Reshaping an antibody against a helix-turn-helix protein

The starting design is an antibody Fv that sits on a bacterial DNA-binding helix-turn-helix protein, touching it with both its heavy chain (HC) and light chain (LC). All structures and binding changes here are computed predictions, not measurements.

Target: MEKEKDINRIKVVLVEKKRTNKWLAEQLGKDPATVSKWCTNTSQPGLETLLEIARVLDVDIKELLNSTRDDVQLVRIQKQ

Starting design: VH: QVQLVQSGAEVKKPGASVKVSCKASGYTFTDYFINWVRQATGQGLEWMGWIYPEKDITGYAQKFQGRVTMTRNTSISTAYMELSSLRSEDTAVYYCARELTESDLTDFAYWGQGTTVTVSS VL: QSVLTQPPSVSAAPGQKVTISCSGSSSYFGTVQVSWYQQLPGTAPKLLIYDNGYRPSGIPDRFSGSKSGTSATLGITGLQTGDEADYYCGTDDDINTYRVVFGGGTKLTVL

Predicted structure:
């Protein structure tokens, strides 16, 4: 049985901000087990919840998602 | 294919320091955490800490706080663990390990071969 | 002392089934996912099971994992002499700190 592809970076951002799953659950009013499943990408929050997570963590919502476009990740060709 | 290749065995005296290297290949080094785990002879696994190479941030087990420093050199895809003020109890095999996926920070799918550090007078 | 408790040893004959338990407090286990590692003599640990019951590619389905309440279980069926190893459970201890915790290990002997 294989887990679905990782979609979110919630745990990575939590670690960068020195915050725990428990802290995030408290901020959102959610069960810590639910947040743990998001952090392992076993399940995903809805988009409105993801926006709330971004606000709570003070990051751009895009930082909470893995990129789907490897070939465009760092080259800013339009800057020329 | 993901590989983690560690530096060779070290023999040290009490009070010295040791620095173990872990060279990564087969993936984008900065995208994944590197964890350090040690194992004394006949004993269990003991997690020491992690480094996130992209941002050069670390988290250490309380037992090692103040004695361990984890660093990296992204240009050669290499992580380092330095343990200072060595004691005989630090005699162990030291492993580096990478997580299974970028977002699954606690499931160590890839391990280095281990580096034996012996601390003796 | 390990937060995660495992029996120090288990044994069974080739072809039989064995289970290895990993126990923690109910509040602790309600918030974490459990992984399992196999360590053959003289080798680095190998990930067998993650997120309680998922197998990485290349791990045969005779290895299984489950978690309920206060304990997690690794199941091994069709035992082979090559399964003789030390087995460790591991978790993210996110309640107290951002750290990884291993159980004390279980030595499996295949007789």
């Amino acid at each position: 049985m294989e887990k679905e592809k990782d979609i979110n970076r919630i745990k990575v951002v939590l670690v960068e901000k020195k915050r725990t799953n428990k802290w995030l659950a408290e901020q959102l009013g959610k069960d810590p087990a639910t947040v743990s499943k998001w952090c392992t990408n076993t399940s995903q929050p809805g988009l409105e919840t993801l926006l709330e997570i971004a606000r709570v963590l003070d990051v751009d919502i895009k930082e909470l998602l893995n990129s789907t476009r490897d070939d465009v990740q760092l080259v800013r060709i339009q800057k020329q | 294919q993901v590989q983690l290749v560690q530096s060779g065995a070290e023999v040290k005296k009490p009070g010295a320091s040791v620095k173990v290297s872990c060279k990564a290949s087969g993936y984008t080094f900065t995208d994944y955490f590197i964890n350090w785990v040690r194992q004394a002879t006949g004993q269990g696994l003991e997690w020491m800490g992690w480094i996130y190479p992209e941002k050069d941030i670390t988290g250490y087990a309380q037992k090692f706080q103040g004695r361990v420093t984890m660093t990296r050199n992204t240009s050669i895809s290499t992580a380092y663990m330095e343990l200072s003020s060595l004691r005989s109890e630090d005699t162990a095999v030291y492993y580096c390990a990478r997580e299974l996926t970028e977002s699954d920070l606690t499931d160590f799918a890839y391990w280095g071969q281990g580096t034996t550090v012996t601390v003796s007078s | 002392q390990s937060v995660l408790t495992q029996p120090p040893s288990v044994s069974a004959a080739p072809g039989q089934k064995v289970t290895i338990s990993c126990s923690g407090s109910s509040s602790y286990f309600g918030t974490v996912q459990v992984s399992w590692y196999q360590q053959l003599p003289g080798t680095a640990p190998k990930l067998l099971i993650y997120d309680n019951g998922y197998r990485p590619s290349g791990i045969p389905d005779r290895f299984s994992g489950s978690k309920s309440g206060t304990s997690a279980t690794l199941g091994i069926t069709g035992l082979q002499t090559g399964d003789e190893a030390d087995y460790y459970c591991g978790t993210d201890d996110d309640i107290n700190t951002y750290r990884v915790v291993f159980g004390g290990g279980t030595k499996l002997t295949v007789l």

Numbering is sequential along each chain. HC F33, W50, Y52, I57 and L105 cover a helical patch formed by target K11, V12, V15 and E16, while HC K55 makes a salt bridge to that glutamate. LC D92 and D94 pair with target K11, and LC Y50, D51 and Y54 gather around target K3.

The first candidate is HC T101E in CDR-H3, where the threonine rests against target D6 and hydrogen-bonds to it. This change may render the binder far less potent than its parent, the best design so far. No reliable pose emerges, but trading a hydrogen-bond donor for a negative charge beside an aspartate plausibly causes repulsion.

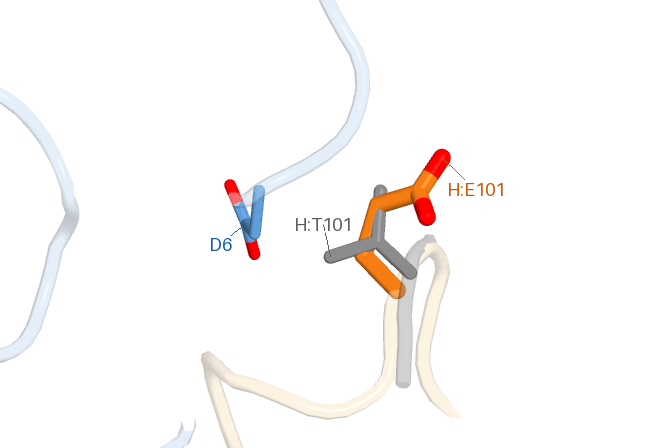
HC T101E beside target D6, with the old side chain gray, the new one orange and the target blue. Dashes in these pictures mark polar contacts in a single prediction; the text counts only contacts that most of the models share.

LC Y98L replaces a CDR-L3 tyrosine lying against target K11 and V15. The variant's affinity is estimated to be close to the parent's, so the parent stays. Leucine keeps only the V15 contact, while LC T97 picks up target K18, perhaps offsetting the loss.

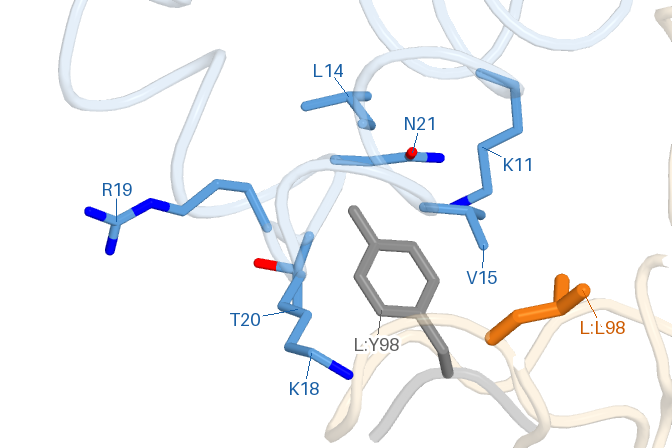
LC Y98L with nearby target residues, including K11, V15 and K18.

HC T58V removes the hydroxyl from a CDR-H2 threonine that grazes target K18. This variant is predicted to bind no differently from the parent and is set aside. The similarly sized valine also just brushes K18, suggesting that the hydroxyl contributes little.

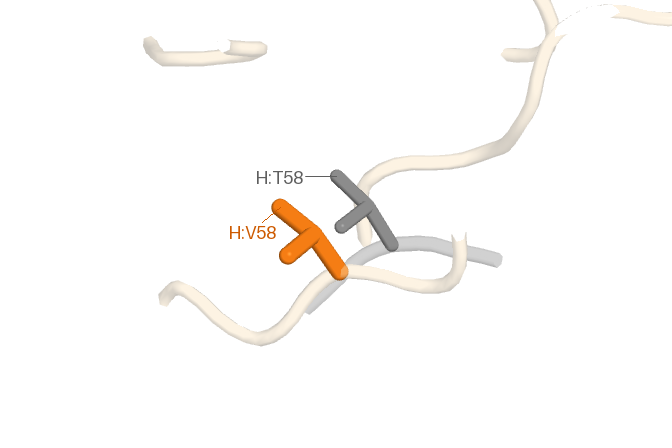
HC T58V, with no target residue close enough to draw.

HC L105K puts a charge in place of a CDR-H3 leucine nestled against target K11, V12 and V15. It may leave the binder about as potent as the parent, and leucine stays. Lysine touches the same residues, probably through its long hydrocarbon stem. Elsewhere, LC D51 gains a hydrogen bond to target T40 as HC Y52 loses one to target R9.

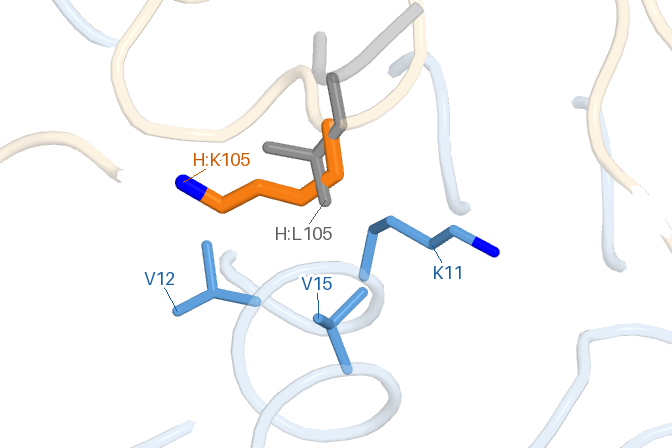
HC L105K with target K11, V12 and V15.

LC V32Q alters a CDR-L1 valine in glancing contact with target S36. Estimated affinity remains near the parent's, and the change is dropped. Glutamine is longer and can hydrogen-bond, but it finds no lasting partner on the target.

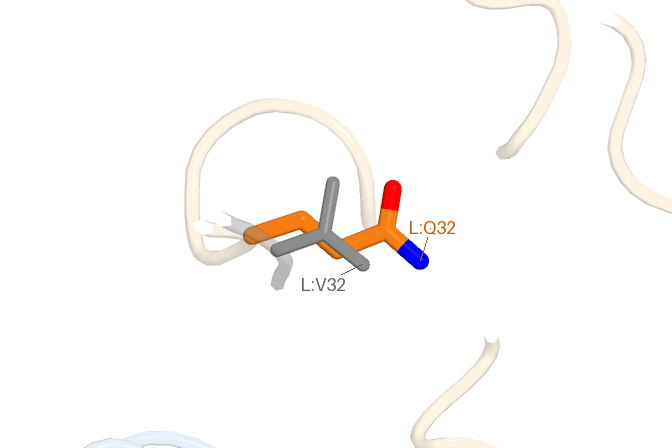
LC V32Q, with the old binder laid onto the new pose and no target residue near enough to show.

LC Y54I replaces the CDR-L2 tyrosine lying against target M1 and K3. This variant is predicted to be a weaker binder than the parent, so tyrosine stays. Its pose is too uncertain to read contacts from, though a branched side chain may be a poor substitute for a broad, flat ring.

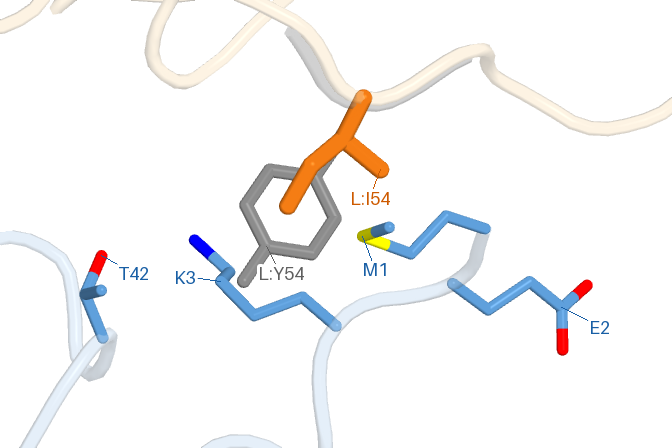
LC Y54I laid onto the earlier design's pose, with target M1, E2, K3 and T42.

LC Y54F removes only the hydroxyl from that same tyrosine beside target M1 and K3. The change may leave potency level with the parent's, and it is not kept. Phenylalanine holds both contacts and adds target E2 and T42. Taken with isoleucine, this suggests that the ring matters more than its hydroxyl.

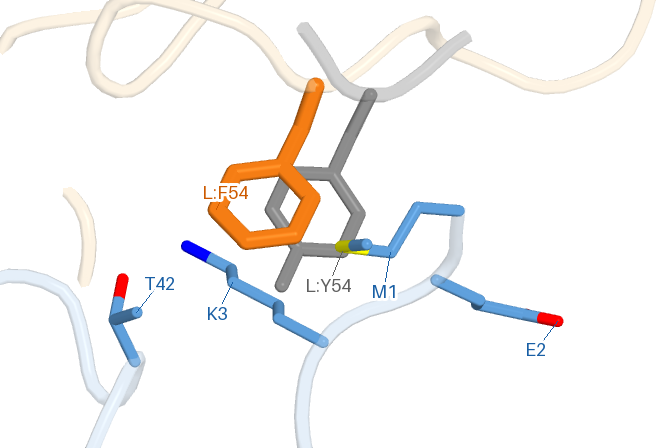
LC Y54F with target M1, E2, K3 and T42.

HC E102K reverses the charge of a CDR-H3 glutamate that skims target V12 and N66. The variant's affinity is estimated to be higher than the parent's, making it the new parent. Lysine settles against target D6 and N66 and forms a salt bridge with target D70, while HC S103 gains a hydrogen bond to target D6. A positive charge probably suits this acidic neighborhood, enough to outweigh a lost salt bridge between LC D94 and target K11.

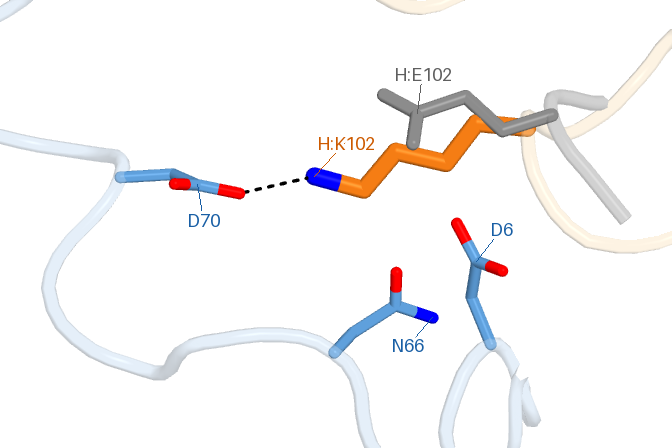
HC E102K with target D6, N66 and D70.

HC D104G strips the side chain from a CDR-H3 aspartate that only just reaches target T40. The variant is modelled as a weaker binder than the parent and is dropped. Glycine makes no stable target contact, and its neighbors suffer: HC K102 leaves target N66, and HC S103 loses a backbone hydrogen bond to target D6. The added flexibility may unsettle the loop.

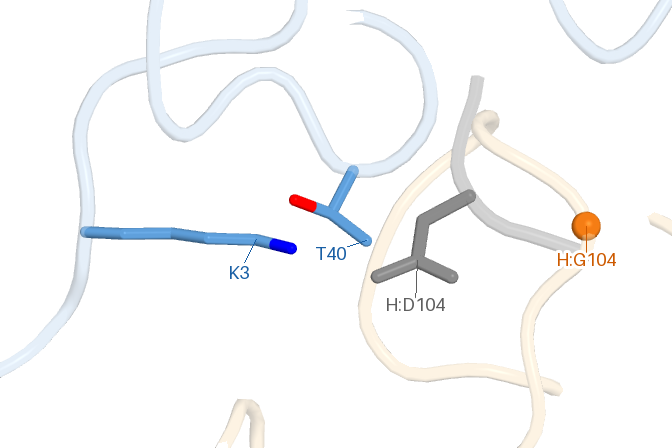
HC D104G with target K3 and T40.

HC I57L moves the branch point of a CDR-H2 side chain resting on target E16. It may render the binder less potent than the parent, so isoleucine stays. Leucine touches both target V15 and E16, yet HC S103 loses hydrogen bonds to target D6 and N66. The local contacts do not explain the decline, though those more distant losses might.

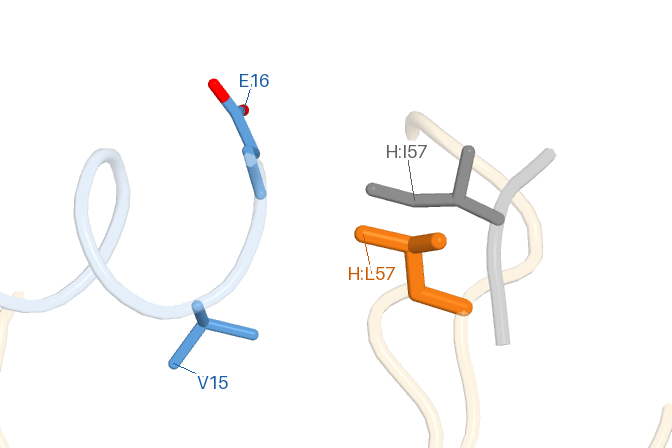
HC I57L with target V15 and E16.

HC Y52N shrinks a CDR-H2 tyrosine that hydrogen-bonds to target R9 and leans on V12 and E16. Affinity is estimated to be higher than the parent's, and the change is carried forward alongside HC E102K. Asparagine hydrogen-bonds to target E16, and the pose shifts: HC F33 and W50 close against that glutamate, while HC K55 gains a salt bridge to target E63. The smaller residue may permit a better seating, even though HC K102 loses its contact with target N66.

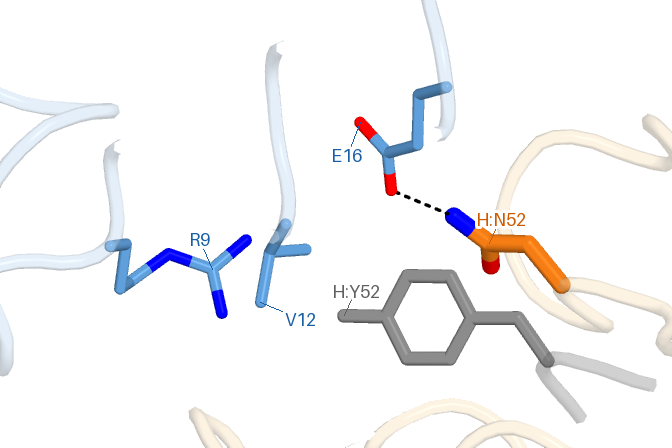
HC Y52N with target R9, V12 and E16.

LC D94L replaces a CDR-L3 aspartate that, in this parent, forms a salt bridge with target K11, touches T20 and hydrogen-bonds to the N21 backbone. The variant is predicted to bind much like the parent and is not kept. Leucine lies against target L14 and V15 while LC D92 takes over the salt bridge, which probably balances the exchange.

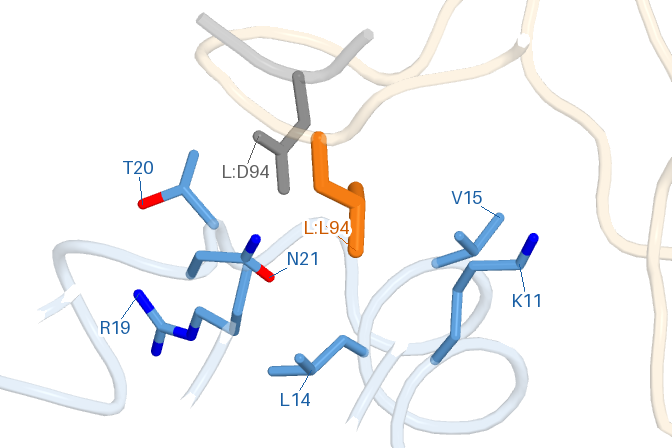
LC D94L with target residues including K11, L14, V15, T20 and N21.

HC G59N adds a side chain to a CDR-H2 glycine that lightly touches target K18. This may render the binder far less potent than the parent, so glycine stays. Asparagine finds no steady target partner, and the pose shifts. HC F33 and W50 come away from target E16, and HC T58 loses its backbone hydrogen bond to target K18. The parent's seating may leave no room for the extra bulk.

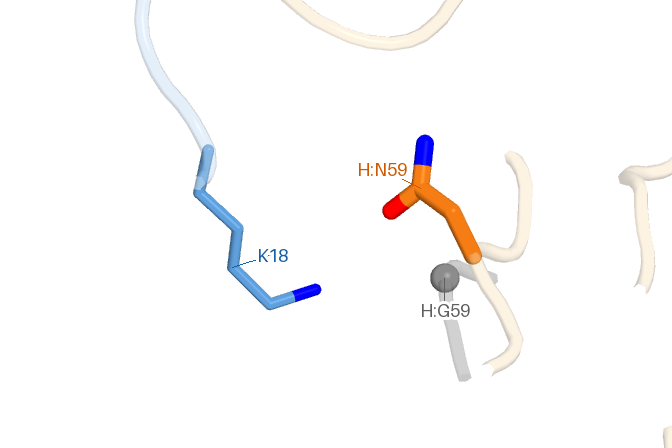
HC G59N with target K18.

LC R55I replaces a CDR-L2 arginine that grazes target M1. The variant's affinity is estimated to be close to the parent's, and arginine stays. New hydrogen bonds link LC I55 to target M1 and LC S57 to target E2. Both use the binder's backbone, and may add little because chain ends are often mobile.

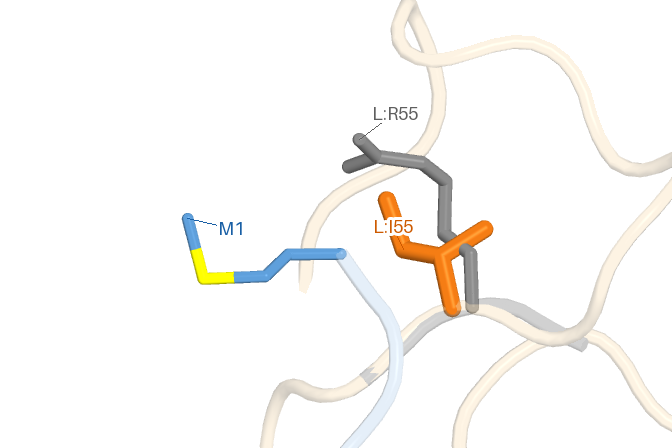
LC R55I with target M1.

LC N96Y enlarges a CDR-L3 asparagine that brushes target T20. This variant is predicted to be no different from the parent in binding and is set aside. Tyrosine makes the same marginal contact, so its ring apparently finds little to lie against.

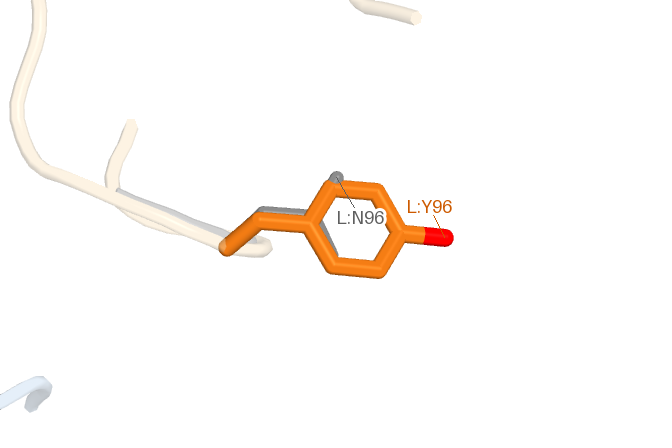
LC N96Y, with no target residue close enough to draw.

The best design overall carries HC E102K and HC Y52N. It is predicted to bind far better than the starting design, with moderate confidence in the modelled interface.

Final design: VH: QVQLVQSGAEVKKPGASVKVSCKASGYTFTDYFINWVRQATGQGLEWMGWINPEKDITGYAQKFQGRVTMTRNTSISTAYMELSSLRSEDTAVYYCARELTKSDLTDFAYWGQGTTVTVSS VL: QSVLTQPPSVSAAPGQKVTISCSGSSSYFGTVQVSWYQQLPGTAPKLLIYDNGYRPSGIPDRFSGSKSGTSATLGITGLQTGDEADYYCGTDDDINTYRVVFGGGTKLTVL

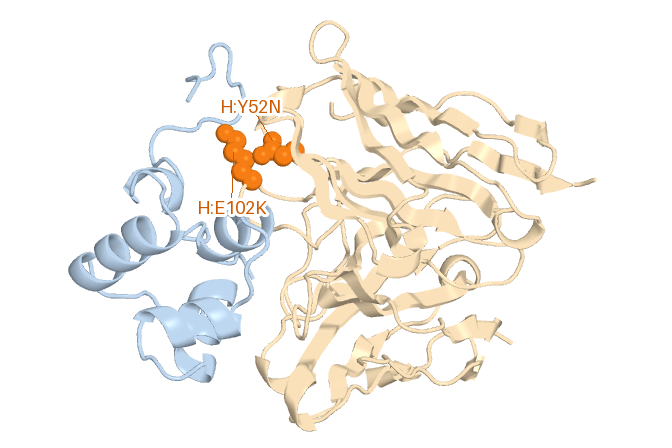
The final complex, with the target pale blue, the binder pale orange and the changed side chains as orange spheres.

The predictions favor a binder centered on target V12, V15 and E16. HC F33, W50, I57 and L105 supply aromatic and aliphatic packing, HC N52 offers a compact hydrogen-bond donor, and HC K55 pairs with target E16 and E63. Lysine is preferred over glutamate at HC 102, although its contacts are no longer prominent in the final pose. Around target K3, the favored arrangement has acidic LC D51 and aromatic rings at LC 50 and 54. LC D94 and Y98 engage target K11, but each tolerates leucine.

The predictions argue against glutamate at HC 101, glycine at HC 104, leucine at HC 57 and isoleucine at LC 54. They also favor keeping glycine at HC 59, where a residue that hardly meets the target can still influence how the whole antibody sits.